Biochemist: What surface of the target does the binder cover?

Structural biologist: Part of a beta sheet and the neighbouring helices and loops of YbeY, a bacterial endoribonuclease. The structures and the effects of sequence changes are all computed, not measured.

Biochemist: The target sequence is MKIWIRNRQKHIPLNLRKIRKAAQRILTELGLLEAELSLLFVDDLQIQALNRRYLHRDKPTNVLAFPMRKGEFSTLHVQLLGDLVISVETAKRQSNRFGLDEMGMIILLMVHGVLHLIGYEHEGIKKGAQEMAIKQKELFKRVKSVLEQI

Our 66-residue minibinder starts as MTKEDKEFAELIREIKEYAKENGFGKLSASFLKNLVIIFYMFFPDESVEKLAERVKKKLEELRASQ

Computed backbone of the complex, before any changes:
């Protein structure tokens, strides 16, 4: 598995080593051992600009997902899941509401984003919002538990 | 259109032409666009020409890993 990480914001310090380990665990728990994932950490202004420029969507967003598996008629698509863009400022604001520290909130957003990238709402097995929330909770709990032992 | 918008459009056009000419014609326009977005966002200080070379190299790497 390959995990690309870039931090483009300076407002909030990030533990990129722990973020990488969380991403590795997320993919392992999903059985995606050969996958490639791209992670970009930004501020609110940057994510708003990216959302407007590339998705032609207005706000509001804490995570952008650019999936690579849609419309796949070639095995070339199987390895590269896509790109996740996460606002660290949004994660910080949401952490207080969820009773999580900032790293916990970032992990939760990463879990959420990966589930979107693999098409929990768009695969042939229609995953409703409730089913995605259950999977997200289970996966977050397992990933957090493993990272706390390390 | 901003300078960045024109640069992105140029990069997309070059990658689409490369894909058509080099046996990547089965890849969707959406796939190519999202691949270009990854590299454009990850290397913000690189020229369109350098970014194009990175994207082309990535396409060849993905094919070779089959």
């Amino acid at each position: 598995m390959k995990i690309w990480i870039r931090n483009r914001q300076k407002h909030i310090p990030l533990n990129l080593r722990k973020i990488r380990k969380a991403a590795q665990r997320i993919l392992t728990e999903l059985g995606l051992l050969e996958a490639e994932l791209s992670l970009l950490f930004v501020d609110d202004l940057q994510i708003q600009a990216l959302n407007r420029r590339y998705l032609h969507r207005d706000k509001p967003t804490n995570v952008l997902a650019f999936p690579m598996r849609k419309g796949e008629f070639s095995t070339l698509h199987v390895q590269l899941l896509g790109d996740l863009v996460i606002s660290v400022e949004t994660a910080k604001r949401q952490s207080n509401r969820f009773g999580l520290d900032e790293m916990g909130m970032i992990i939760l957003l990463m879990v959420h984003g990966v589930l979107h990238l693999i098409g929990y709402e768009h695969e042939g097995i229609k995953k409703g919002a409730q089913e995605m929330a259950i999977k997200q909770k289970e996966l977050f709990k397992r990933v957090k538990s493993v990272l706390e032992q390390i | 259109m901003t300078k960045e918008d024109k640069e992105f459009a140029e990069l997309i056009r070059e990658i689409k032409e490369y894909a058509k000419e080099n046996g990547f014609g089965k890849l969707s326009a959406s796939f190519l666009k999202n691949l270009v977005i990854i590299f454009y966002m990850f290397f913000p200080d690189e020229s369109v020409e350098k970014l194009a070379e990175r994207v082309k190299k990535k396409l060849e790497e993905l094919r070779a890993s089959q």

That is the reference until a design beats it. What is the net effect of M41F/F42L, in the binder's second helix?

Structural biologist: The starting binder has no reliable placement, so its residues have no known partners. The prediction is a net loss in binding, and moving the aromatic ring back one position leaves the placement unresolved.

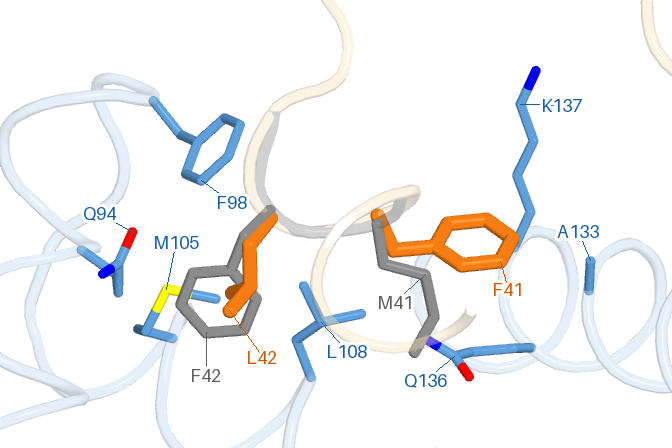
M41F/F42L near target F98, M105 and L108, with the old binder overlaid on the new pose, old side chains gray, new ones orange and target residues blue. Throughout, dashed lines are the polar contacts of just the one model drawn; only those that persist from model to model count as bonds in the text.

Biochemist: How does N34F/K58N, in the second and third helices, affect the bound state?

Structural biologist: It is destabilised in the model. Adding a ring and removing a charge yields no dependable pose to explain why.

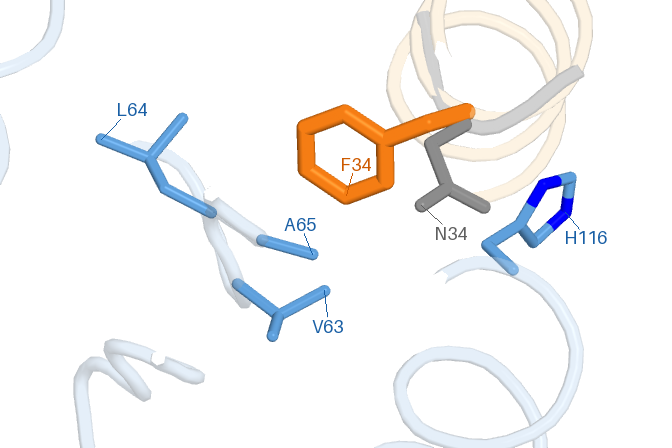
N34F near target V63, L64, A65 and H116, with the old binder overlaid on the new pose.

Biochemist: N34M/R63E puts a flexible hydrophobe at 34 and reverses a third-helix charge. Stronger or weaker?

Structural biologist: Weaker, by prediction. Where it sits remains uncertain.

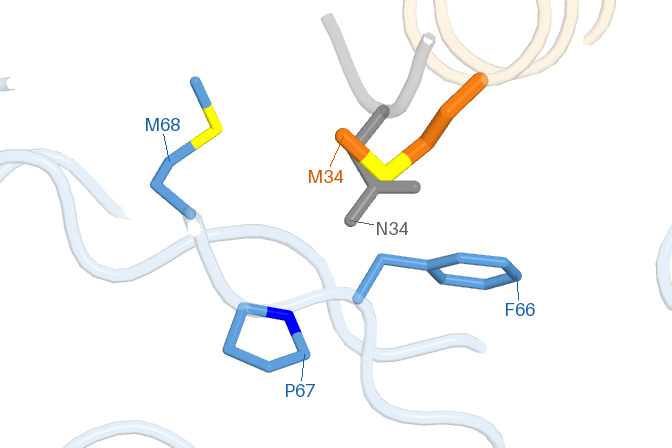
N34M beside target F66, P67 and M68.

Biochemist: Would F31M/L62R/Q66M, changing the second helix and the C-terminal end, make it better or worse?

Structural biologist: Worse, as modelled. Two bulky hydrophobes are replaced, but without a trustworthy pose I can't blame either.

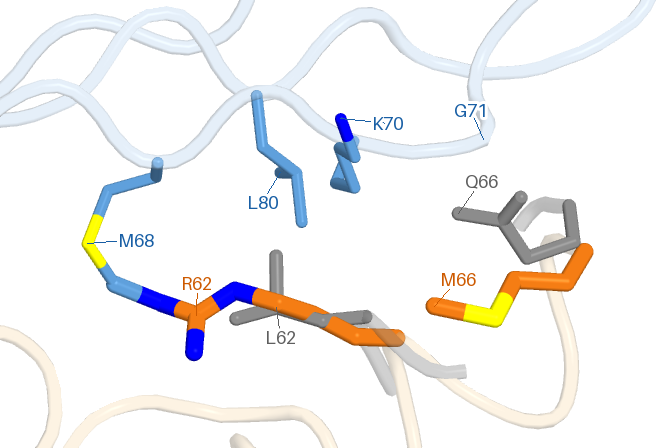
L62R and Q66M near target M68, K70 and L80, with the old binder overlaid on the new pose.

Biochemist: What would you expect from F8L/K33R/F43D, in the first helix, the second and the following loop?

Structural biologist: Expect weaker binding, likely. Two aromatic rings go, and there is still no settled interface to interpret.

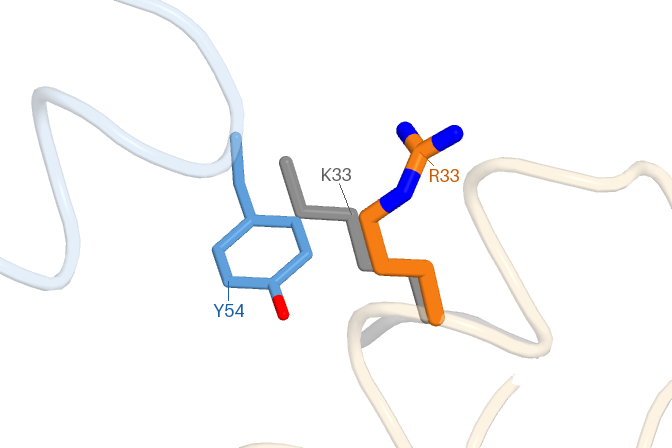
K33R near target Y54, with the old binder overlaid on the new pose.

Biochemist: M41I/S65K adds branching in the second helix and charge in the third. Any net effect?

Structural biologist: Essentially none is predicted, so the reference stays. A pose does emerge: I41 lies against target L40, L50, Y54 and F66, with a backbone hydrogen bond to target R8, while K65 grazes target Q79.

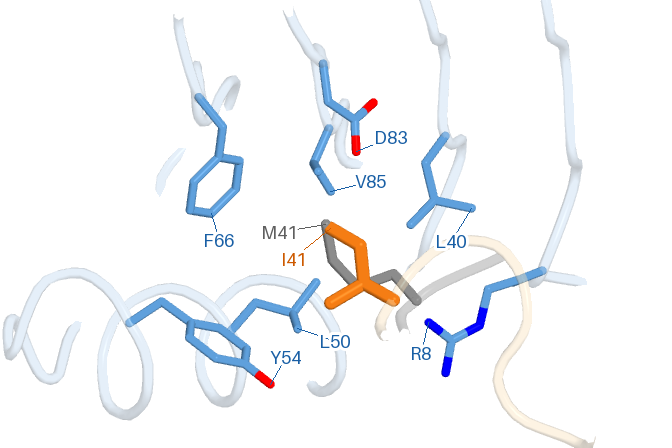
M41I among target R8, L40, L50, Y54 and F66.

Biochemist: What does N34W/K58Y, with two new aromatics, do to the bound state?

Structural biologist: The model has it destabilised, with no credible pose. Every hydrophobic replacement of N34 has lost, though each had a companion substitution.

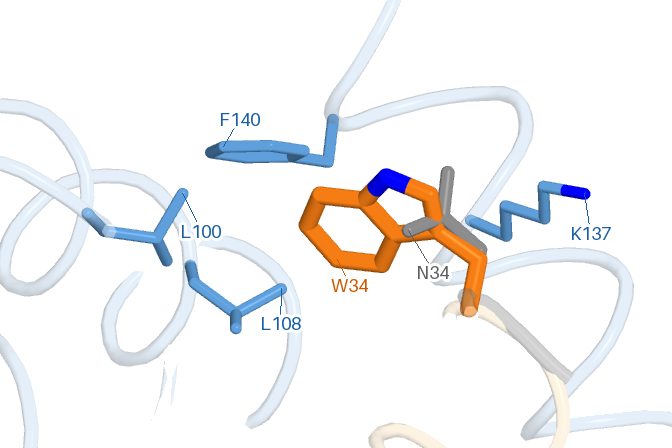
N34W near target L100, L108 and F140, with the old binder overlaid on the new pose.

Biochemist: E14L/K33R/Y40F removes a first-helix charge, and brings arginine into the second helix while deleting a hydroxyl there. Stronger or weaker?

Structural biologist: Far stronger in the prediction, and this becomes the reference. R33 hydrogen-bonds to the backbone of target Y54, F40 brushes the same tyrosine, and L14 has no lasting target contact. Arginine's guanidinium suits a backbone carbonyl, but K33R also appeared in a losing design, so the credit stays with the combination.

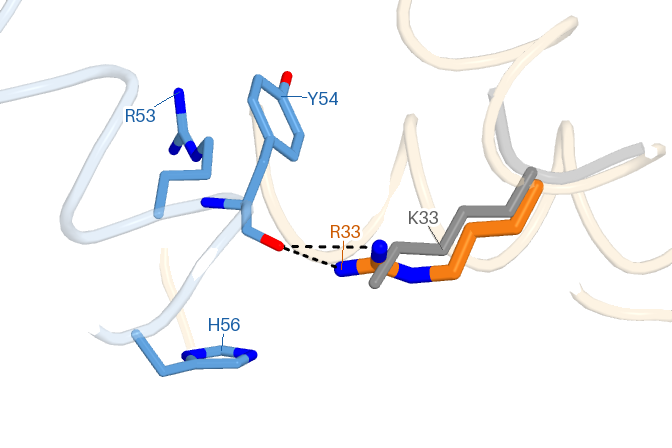
K33R beside target R53, Y54 and H56.

Biochemist: So binder F40 only skims target Y54, and binder R54, in the third helix, has no steady partner. Is F40H/R54K better or worse?

Structural biologist: Better, as computed, and both substitutions carry forward. H40 rests against target Y54 and hydrogen-bonds to it, while K54 stays off the interface. A ring with polar nitrogens plausibly suits tyrosine better than phenylalanine does. The gain comes despite binder E4 losing its salt bridge to target R53.

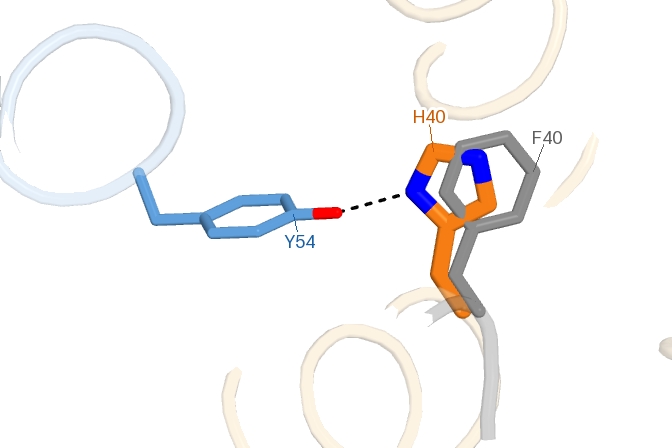
F40H beside target Y54.

Biochemist: Binder F31 lies against target M68, F73, L76 and V78, whereas L62 has no regular contact. What do you expect of F31K/L62P?

Structural biologist: Much weaker binding, probably, and the pose becomes unreliable. Lysine brings charge to a greasy patch, and proline can break the third helix. Either could be responsible.

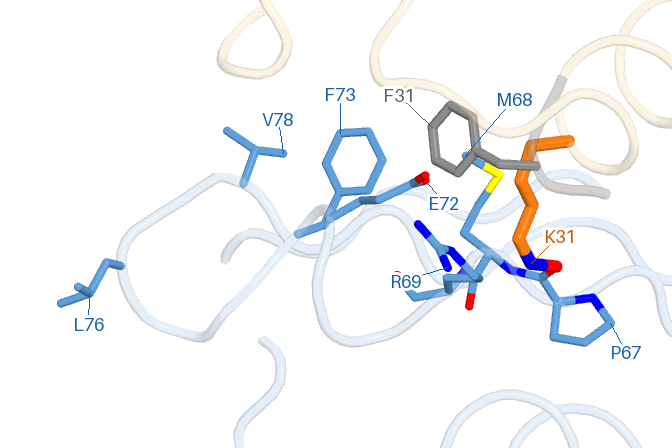
F31K near target M68, F73, L76 and V78.

Biochemist: Binder F42 covers target W4, I5, R6, S38, L39 and L40, and its backbone hydrogen-bonds to R6. In the third helix, E61 has no steady contact and R63 grazes target L76. What is the net effect of F42R/E61M/R63N?

Structural biologist: A large predicted loss. R42 keeps target W4 and forms a salt bridge with target E36, but gives up the rest; M61 and N63 hold no contacts. An ion pair seems a poor trade for a ring spread across the sheet.

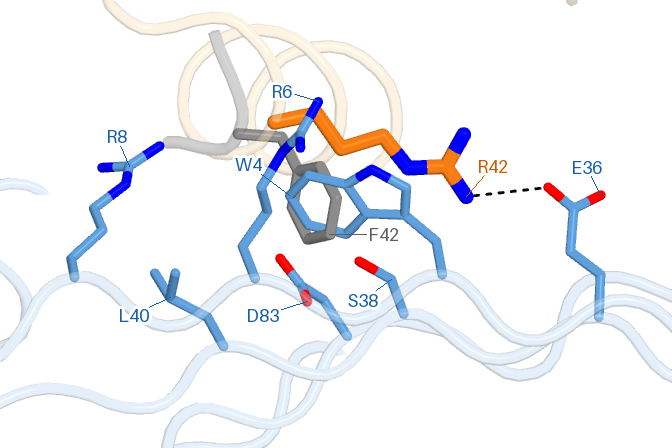
F42R near target W4, R6, E36, S38 and L40.

Biochemist: In the binder's loops, L27 touches target L76 and F43 just reaches target R6. How does L27F/F43H/L62Y affect the bound state?

Structural biologist: It is about unaltered in the model, so the reference stands. F27 and H43 keep those contacts, and Y62 reaches target V78. Small gains and losses elsewhere may cancel.

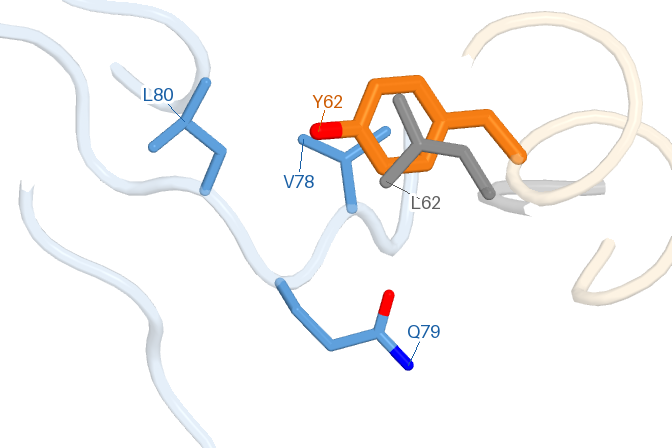
L62Y beside target V78, Q79 and L80.

Biochemist: Binder S28, in the loop before the second helix, meets target E72; E61 and S65 have no stable partners. Is S28P/E61Q/S65L stronger or weaker?

Structural biologist: Predicted to be far weaker, with no dependable pose. Proline may distort the entry to that helix, although its effect isn't isolated.

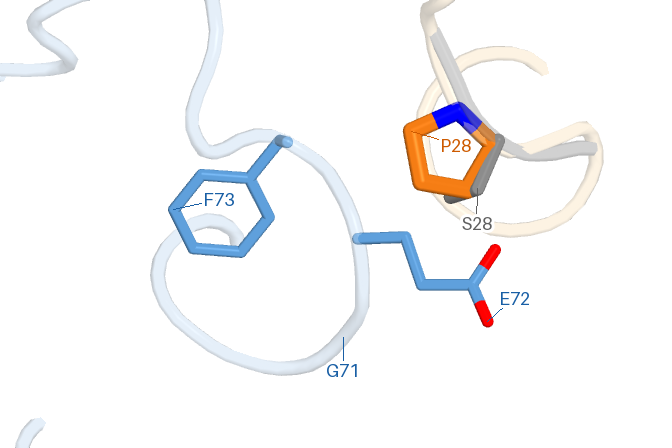
S28P near target G71, E72 and F73, with the variant overlaid on the earlier pose.

Biochemist: Binder I37 sits against target Y54 and F66, P44 against target R8, and L27 against target L76. Would L27V/I37L/P44Q be better or worse?

Structural biologist: Much worse, according to the model. All keep their partners, and Q44 even adds a hydrogen bond to target R8, so the contacts don't explain it. Side-chain shape or proline's rigidity in the loop may matter.

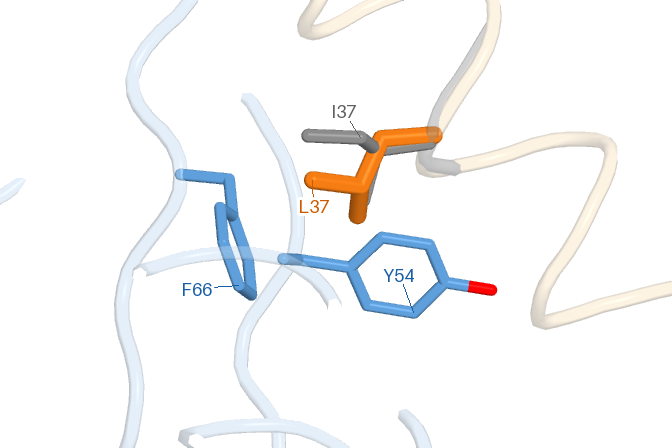
I37L beside target Y54 and F66.

Biochemist: In the first helix, E4 leans on target R53 and I12 has no steady contact; in the second, I38 touches target M68, G82 and D83. What would you expect from E4P/I12L/I38G?

Structural biologist: Expect stronger binding, probably; this is the new reference. P4 still meets target R53, L12 stays off the interface, and G38 only skims target D83. Binder K26 gains target F73, while F31 and Q66 each lose a contact. Removing bulk at 38 might let the helix settle, and proline is often tolerated at a helix's start, but neither is tested alone.

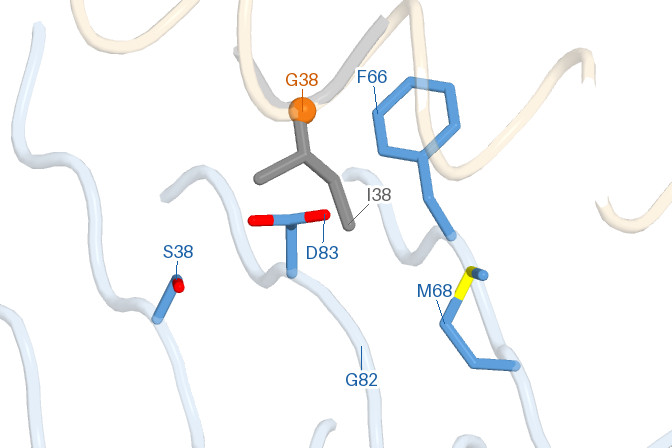
I38G near target S38, F66, M68, G82 and D83.

Biochemist: Binder F8 now rests on target Y54, F31 on target M68 and H77, and F43 on target R6. What is the net effect of F8A/F31W/F43G?

Structural biologist: A large loss in computed binding. A8 hardly reaches target Y54, and G43 only brushes target R8. W31 contacts target M68 and F73 and hydrogen-bonds to the M68 backbone, but that apparently cannot offset stripping away two rings, and its own bulk may not help.

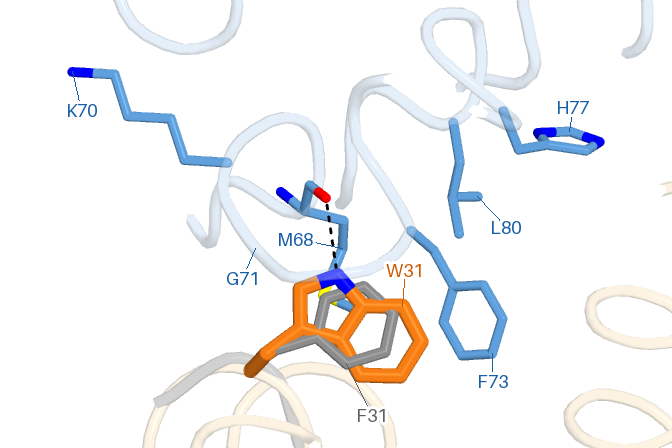
F31W near target M68, F73, H77 and L80.

Biochemist: Binder P4 contacts target R53, while F8 and H40 share target Y54. What does P4E/F8L/H40F do to the bound state?

Structural biologist: It is greatly destabilised in the prediction. E4 forms a salt bridge to target R53 and L8 keeps target Y54, but F40 loses the hydrogen bond and most of its hold on that tyrosine. Binder M41 also slips from target L40 and D83. This fits the earlier preference for histidine, without isolating it.

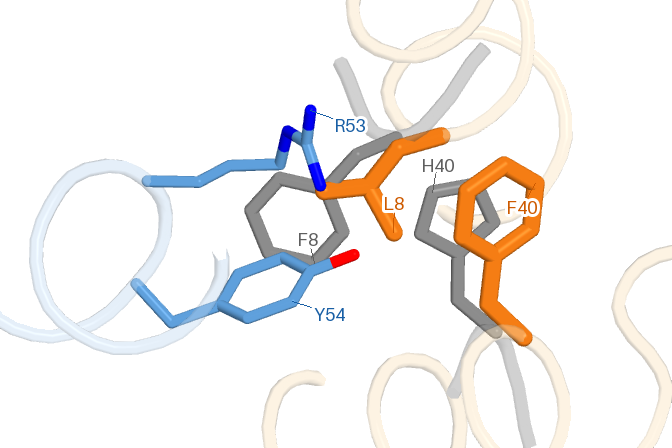
H40F and F8L beside target R53 and Y54.

Biochemist: T2W/F8W/F42L changes an N-terminal residue grazing target R53, the ring on target Y54, and the ring across the sheet. Stronger or weaker?

Structural biologist: Far weaker, as modelled. W2 finds no partner and W8 stays on target Y54. L42 keeps target R6 and L40 but loses W4, S38 and L39, and its backbone hydrogen bond shifts from target R6 to R8. Like arginine, leucine seems unable to replace phenylalanine's broad, flat face.

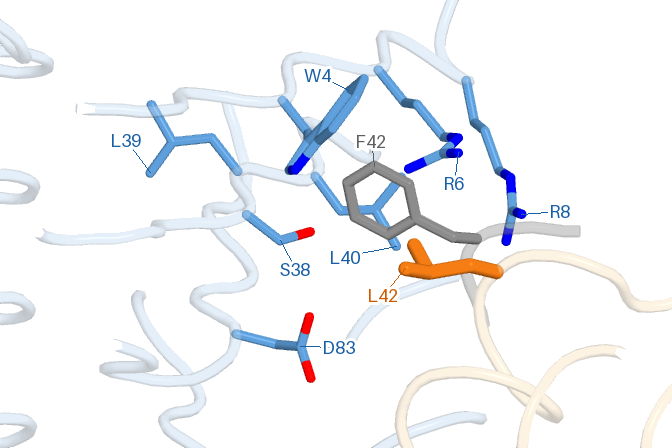
F42L near target W4, R6, R8, S38 and L40.

Biochemist: Binder L35 nestles against target M68, and K58 forms a salt bridge with target E36. Would L35V/K58N be better or worse?

Structural biologist: Predicted to be much worse. The shorter V35 scarcely reaches target M68, and neutral N58 loses the salt bridge. Both plausibly contribute.

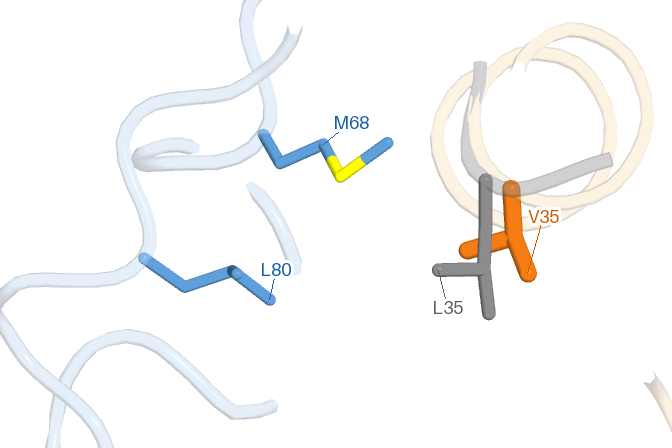
L35V near target M68 and L80.

Biochemist: Which design is best overall?

Structural biologist: The one carrying E4P/I12L/E14L/K33R/I38G/Y40H/R54K, with a confidently modelled interface and far better predicted binding than the start.

Its sequence is MTKPDKEFAELLRLIKEYAKENGFGKLSASFLRNLVIGFHMFFPDESVEKLAEKVKKKLEELRASQ

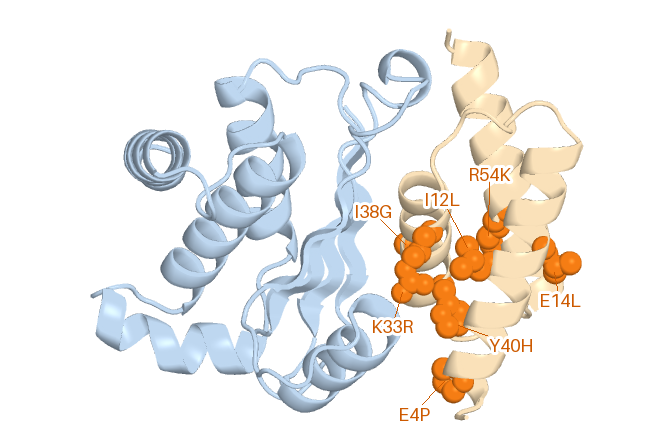
The final complex, with the target pale blue, the binder pale orange and side chains that differ from the start as orange spheres.

Biochemist: What does this target want from a binder?

Structural biologist: The predictions favor an interface built on the second helix. Binder M41 supplies a hydrophobic chain among target L40, L50, Y54, F66 and V85, and F42 lays a ring across the sheet; their backbones hydrogen-bond to target R8 and R6, with binder F43 and P44 packing alongside. Around target Y54, they favor hydrophobic F8 and I37, a polar ring at 40 and arginine at 33.

Binder L27, F31 and L35 give hydrophobic cover around target M68, F73 and L76. Polar N34 hydrogen-bonds to the backbone of target P67, and position 38 can be tiny. At the edges, binder D5 pairs with target R53 and K58 with target E36.

The predictions argue against shrinking or charging the hydrophobic anchors, putting proline at 28 or 62, and sacrificing packing for an extra polar bond. Since substitutions always came in groups, each single-position preference remains an inference.